# Side-chain choices in a minibinder against the TNT 1-94 Pol polyprotein

The starting design was an 81-residue helical minibinder, set against a helix and neighbouring loop in part of the retrovirus-related Pol polyprotein from transposon TNT 1-94. None of these binders was made or assayed, so all structures and binding effects are predictions.

Target sequence: MEGETIKIMNQDLVRLDRFDGSNFTRWQDKVTFLFTALKIFYILDPTLAPLPEPKENDTPQVVAARKKREKDELICRGHILNALSDRLYDLYTNTYSTREIWEALENKYKAEEEVPKSFSFLNT

Starting design: SEKEREKKIMSLIQELKDLLLLFGPFGTKEFKIVMKGLNNIKNMSNEKRKELMEYVRDFAEDNLSMTDVIFETIDKILGLL

Co-folded model of the target and the binder:
């Protein structure tokens, strides 16, 4: 069931234009919708605790929960990177933290959309 | 035995702390209160322990994703108190 959901979303994502620096809010909304449908958007929550070190005495329940969080982080990273142009992919492929990539894209491109190139004559 | 029951409770409390660290908000005031309570649970009566478990449930419901496993652990603890 989880695999079927991921397969369906990947097919839809393949039909979407990769983000190239334009229309960031629209791109971000589509990624947010995908992660919400997959129930993995929590990975991007700035209040999420850093992943603690595994312990030898961890119960099977804790081991399974850790694996789930690790899987969710990998899925989020893969979708974000695969939804970027080749230039942006190369820029962020060495940034390890998925949340850092998300925040860096937001800081760079959301602010640029809030100051359009010709916005001084568009007063409405 | 009661000693065995107390050991099981403490094991479940440790499991709950570990789960909260995987999914919980880092550094918030509420998170610190929850963890401080859990770290002191050995010194609490069972009635105070039940109150703490309901506080942790409310905290998790309000602040965390992936709460099902946390609620299951809380219910196991409550069943032993």
């Amino acid at each position: 069931m989880e695999g079927e959901t991921i397969k369906i979303m990947n097919q839809d994502l393949v039909r979407l234009d990769r983000f190239d620096g334009s229309n960031f809010t629209r791109w971000q909304d589509k990624v947010t919708f995908l992660f919400t449908a997959l129930k993995i958007f929590y990975i991007l929550d700035p209040t999420l605790a850093p992943l603690p070190e595994p312990k030898e005495n961890d119960t099977p329940q804790v081991v399974a929960a850790r694996k789930k969080r690790e899987k969710d982080e990998l899925i989020c990273r893969g979708h974000i990177l695969n939804a970027l142009s080749d230039r942006l992919y190369d820029l962020y492929t060495n940034t390890y933290s998925t949340r850092e990539i998300w925040e860096a894209l937001e800081n760079k491109y959301k602010a640029e959309e809030e100051v359009p190139k010709s916005f001084s004559f568009l007063n409405t | 035995s009661e000693k065995e029951r107390e050991k099981k409770i403490m094991s479940l409390i440790q499991e709950l702390k570990d789960l909260l660290l995987l999914f919980g908000p880092f550094g918030t005031k509420e998170f610190k209160i929850v963890m401080k309570g859990l770290n002191n649970i050995k010194n609490m009566s069972n009635e105070k322990r039940k109150e703490l478990m309901e506080y942790v449930r409310d905290f998790a419901e309000d602040n965390l994703s992936m709460t099902d496993v946390i609620f299951e652990t809380i219910d196991k603890i409550l069943g032993l108190l």

The binder's first helix supplied most of the interface, laying E15, D18, L19, L22 and F23 across a surface that included target Y42, P52, K55, V62 and A65. Binder M66, in a loop, and V69, in helix 4, formed an adjoining patch. Each trial started from the best design so far, called the working design.

## Helix 1 near target K55 and V62

Trial 1 made L19→I in helix 1, where the leucine rested against target V62. Predicted affinity was essentially unchanged, and the leucine stayed. Isoleucine reached target A65 as well as V62, but the two similar hydrophobic side chains appeared interchangeable here.

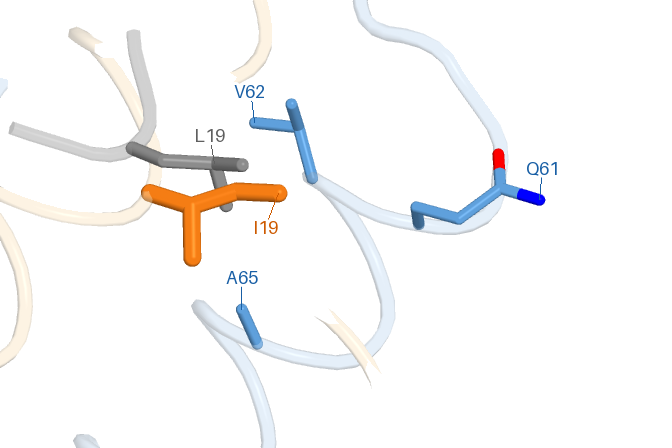
L19→I beside target Q61, V62 and A65, with the old side chain in gray, the new one in orange and target residues in blue. The close-ups each come from a single predicted structure, whose polar contacts are dashed; the description keeps to bonds found in a majority of the models.

In trial 2, Q14→Y replaced a helix 1 glutamine that only grazed target K55. Predicted affinity held level, so the mutation was not kept. The tyrosine hydrogen-bonded to K55, and binder T67 met target K68. A bond at the rim competes with water, which may be why it added little.

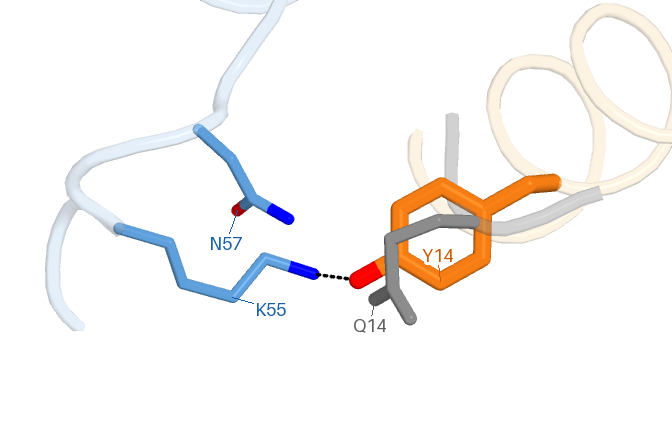
Q14→Y with target K55 and N57.

Trial 3 paired D18→F in helix 1 with V69→S in helix 4. The aspartate formed a salt bridge with target K55 and touched V62, though it lay near the like charge of target D58. The valine leaned on target Q61. Predicted affinity fell sharply, and the pair was dropped. The variant had no reliable placement on the target. Losing a charge pair and a nonpolar contact could explain this, but neither mutation could be blamed alone.

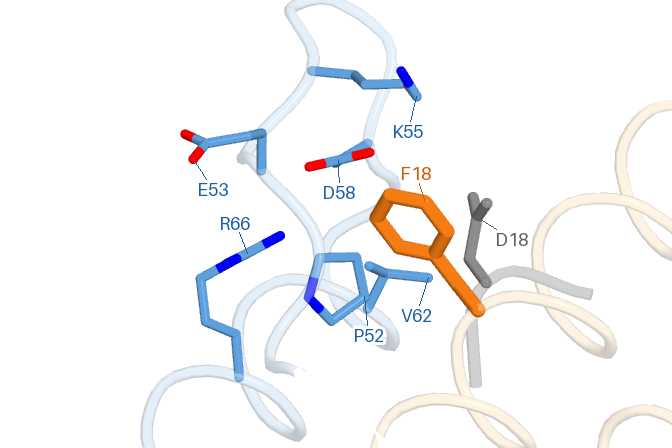
D18→F among target P52, K55, D58, V62 and R66.

Trial 4 changed that same salt-bridging aspartate by itself, D18→Y. This was predicted to impair binding, and the aspartate remained. The tyrosine lay against target P52 and V62 and hydrogen-bonded to R66, while binder E15 reached target V62 and binder K76 bonded to target Q61. In this design, those gains apparently did not repay the loss of the salt bridge.

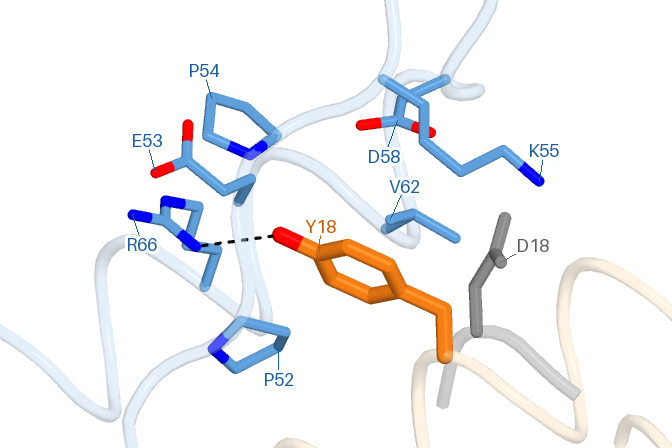
D18→Y among target P52, K55, D58, V62 and R66.

## Helix 4 and the binder's loops

Trial 5 introduced V69→Y at the helix 4 position touching target Q61. Predicted affinity rose, and this became the working design. The tyrosine extended along target Q61, A65 and K68 and made a hydrogen bond to Q61 involving the backbone. Binder T73 also bonded to that glutamine. The ring probably helped by covering more of the target helix.

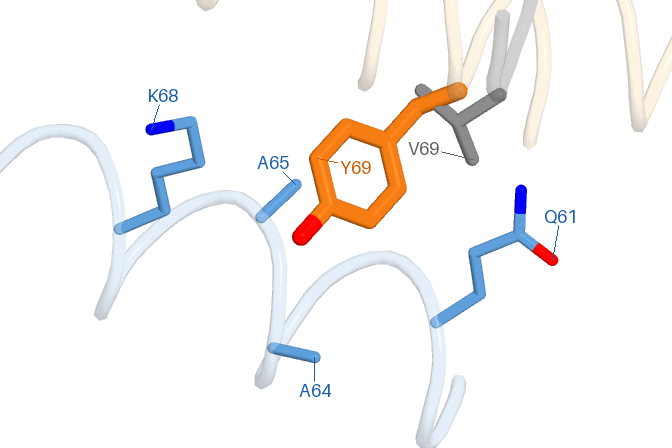
V69→Y with target Q61, A64, A65 and K68.

Trial 6 combined two loop mutations, F26→A and T67→F. Binder F26 touched target A49 and P50 and shared a backbone-to-backbone hydrogen bond with target T47, whereas T67 had no lasting partner. Together they were predicted to improve binding greatly, and both were carried forward.

A26 kept the backbone bond and the A49 contact, and F67 settled against target Y42 and K68. Binder G27 gained its own backbone bond to target T47, and binder F23 reached target R69. Meanwhile binder L19 left target V62, binder M66 left target K68, and binder Y69 lost its hydrogen bond. The smaller alanine may have let its loop sit closer while the new ring buried nonpolar surface, but the trial did not separate these effects.

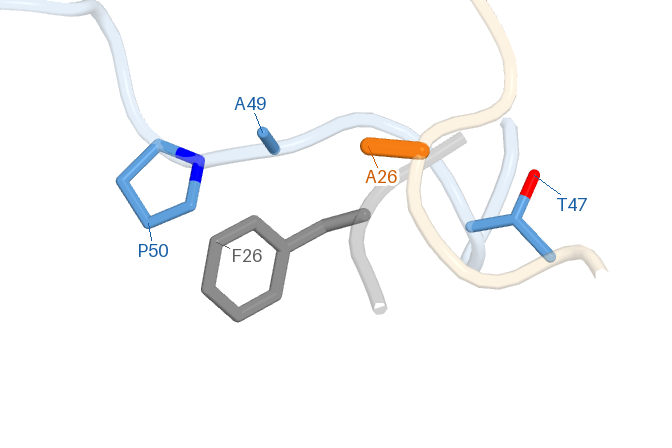
F26→A with target T47, A49 and P50.

## Around target Q61 and T47

In trial 7, E15→Y replaced a helix 1 glutamate lying against target T59 and Q61. Predicted affinity decreased steeply, so the glutamate stayed. The tyrosine touched target Q61 and V62 but not T59, and binder Y69 lost contact with Q61. Two bulky rings may have been competing for room around that glutamine.

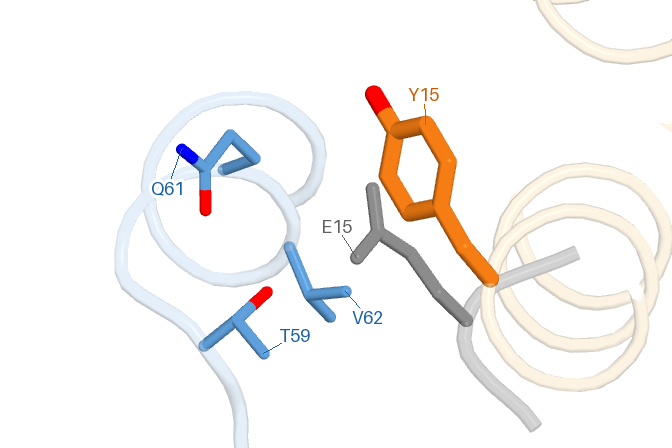
E15→Y with target T59, Q61 and V62.

Trial 8 made Q14→I in helix 1 and T28→L in the following loop. The glutamine brushed target K55, and the threonine sat against target T47. Predicted affinity fell, and neither was kept. I14 remained marginal, while L28 scarcely reached T47. A poorer loop fit was plausible, although an effect of the isoleucine could not be excluded.

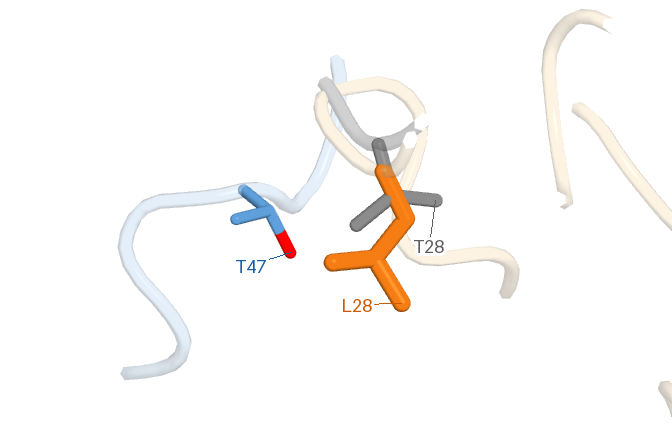
T28→L next to target T47.

Trial 9 made Y69→V, restoring the starting residue in helix 4. By then the tyrosine touched only target Q61. Predicted affinity increased, and valine entered the working design. It touched the same glutamine, so the contacts did not explain the gain. Perhaps the tyrosine, useful earlier, had become surplus bulk once binder F67 occupied the surface by target K68.

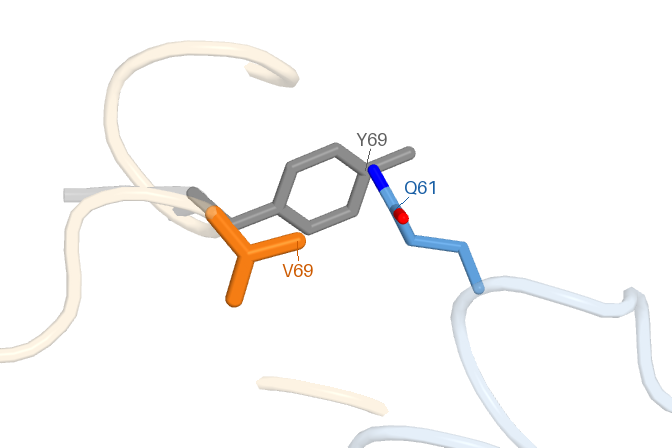
Y69→V next to target Q61.

## The nonpolar patch by target Y42 and A65

Trial 10 joined L22→G and F23→W at the end of helix 1. The leucine nestled among target P52, A65 and R66, with a backbone hydrogen bond to target R69. The phenylalanine contacted target Y42, A65, K68 and R69. The pair was predicted to impair binding severely and was discarded. No dependable bound arrangement emerged. Glycine likely left a cavity and loosened the helix, and tryptophan may have been too large, but their shares were unknown.

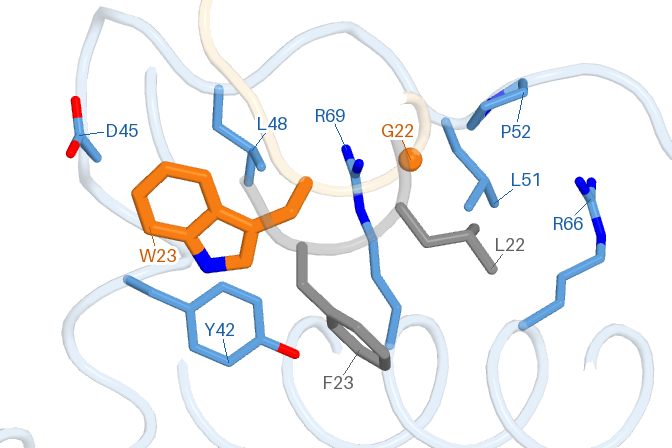
L22→G and F23→W, overlaid on the earlier design's pose, with target Y42, P52, R66 and R69.

Trial 11 tried F67→H on the loop residue lying against target Y42 and K68. Predicted affinity hardly moved, and phenylalanine was retained. Histidine kept only the Y42 contact, binder F23 also lost target K68, and binder L19 regained target V62. A flat ring against Y42 may have been enough, even a more polar one.

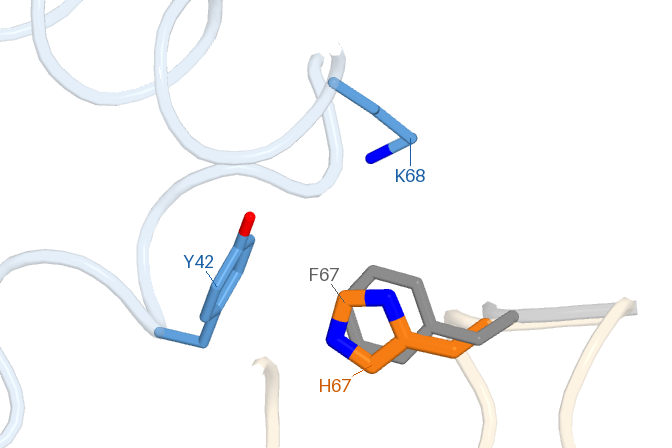
F67→H with target Y42 and K68.

## The scaffold, helix 1 and the interface rim

In trial 12, K3→E in helix 1 accompanied R57→K in helix 3. Neither original residue had a persistent target contact. Predicted affinity stayed about the same, as did the working design. The replacements also lay clear of the target, which probably explained why even a charge reversal was tolerated.

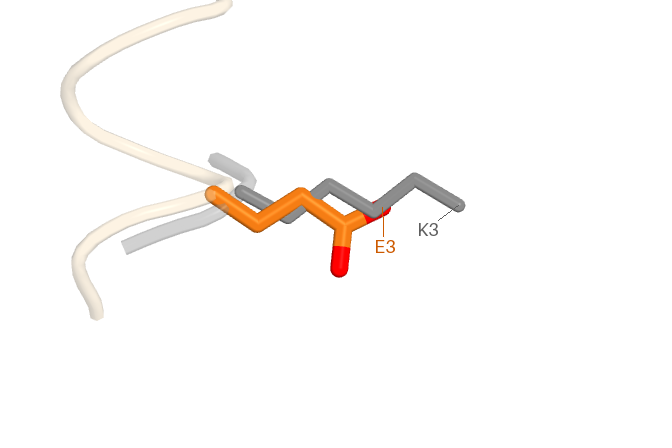
K3→E, with no target residue near enough to draw.

Trial 13 made L22→P, replacing the helix 1 leucine held among target P52, A65 and R66. A large fall in predicted affinity followed, and leucine stayed. The variant could not be positioned with any certainty. Proline lacks both leucine's reach and the amide hydrogen a helix uses, so it probably disturbed packing and backbone alike.

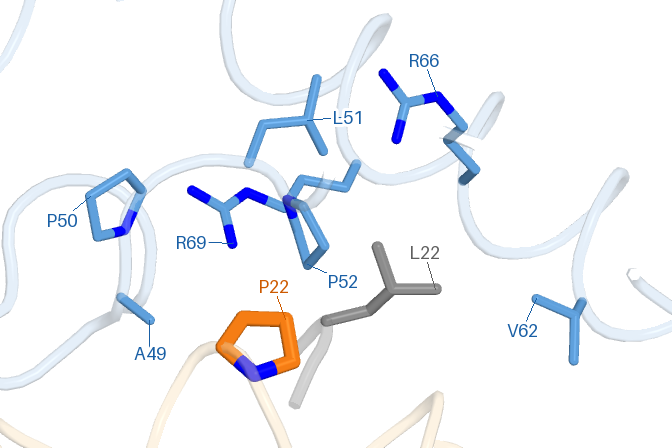
L22→P, overlaid on the earlier design's pose, with target P52, V62, R66 and R69.

Trial 14 brought E72→Q to helix 4, where the glutamate skimmed target Q61. There was no appreciable change in predicted affinity, and the mutation was set aside. Glutamine was just as peripheral, suggesting that the charge mattered little there.

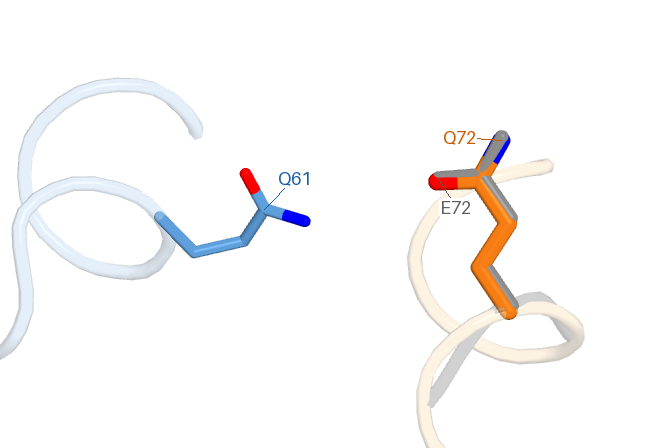
E72→Q near target Q61.

In trial 15, P25→E replaced a loop proline in faint contact with target D45 and T47. Predicted affinity decreased greatly, and proline was kept. The glutamate pressed against the likewise negative D45, binder G27 lost its backbone bond to target T47, and binder F23 lost target R69. Charge repulsion and a less rigid loop may both have contributed.

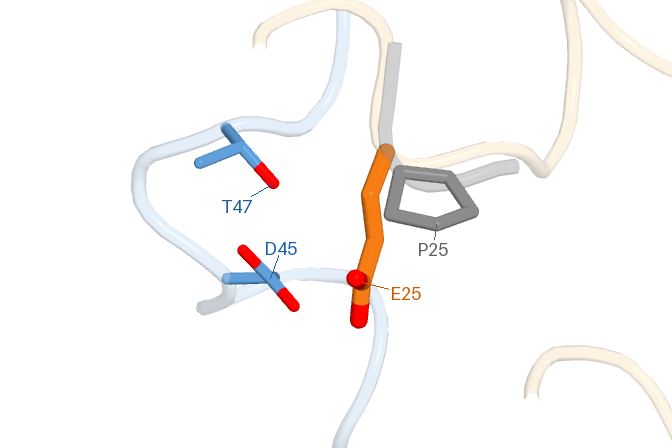
P25→E with target D45 and T47.

Trial 16 applied D18→Y to the current working design, whose aspartate still paired with target K55 and touched V62. Predicted affinity was about level, so the aspartate remained. The tyrosine again met target P52, V62 and R66, now adding hydrogen bonds to the backbone of target P52 and E53. Binder E15 traded target Q61 for V62, and binder T73 bonded to Q61. The added backbone bonds may have offset the lost salt bridge more fully than the contacts in trial 4.

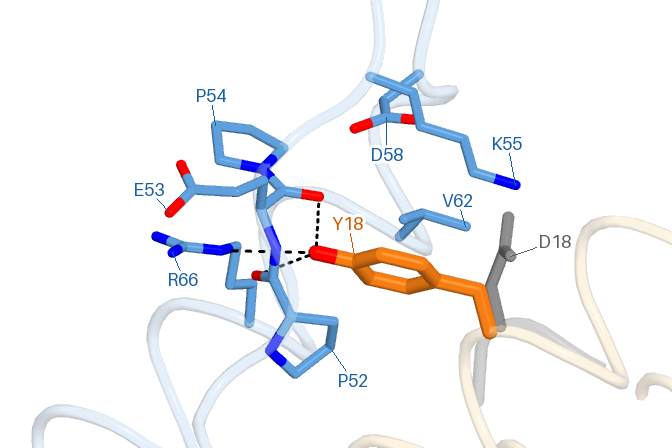
D18→Y among target P52, E53, K55, V62 and R66.

## What this target wants from a binder

The best design overall came from trial 9. It differed from the start only by F26→A and T67→F, and its predicted affinity was far higher, with a confidently modelled interface.

Final design: SEKEREKKIMSLIQELKDLLLLFGPAGTKEFKIVMKGLNNIKNMSNEKRKELMEYVRDFAEDNLSMFDVIFETIDKILGLL

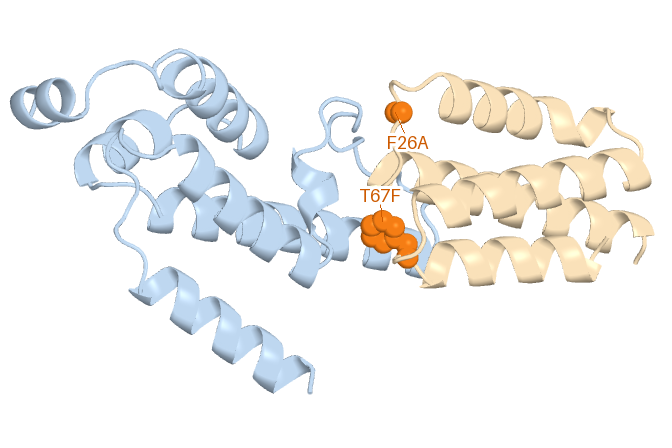
The final complex, with the target in pale blue, the binder in pale orange and side chains that differ from the start as orange spheres.

The predictions favored a nonpolar centre, with binder L22 against target P52 and A65, and rings at binder positions 23 and 67 against target Y42. Beside it they favored binder E15 at target T59 and Q61, and binder D18 paired with target K55, where tyrosine at best broke even. In the binder loop, they favored P25, A26, G27 and T28, an arrangement that offered backbone hydrogen bonds to target T47. Once A26 and F67 were present, compact valine was preferred to tyrosine at binder position 69.

The predictions argued against proline at binder position 22, tyrosine at 15 and an acidic side chain at 25 beside target D45. They also disfavored L22→G with F23→W, D18→F with V69→S, and Q14→I with T28→L. Because the same substitutions at binder positions 18 and 69 fared differently as the design changed, the favored side chain depended on the rest of the interface.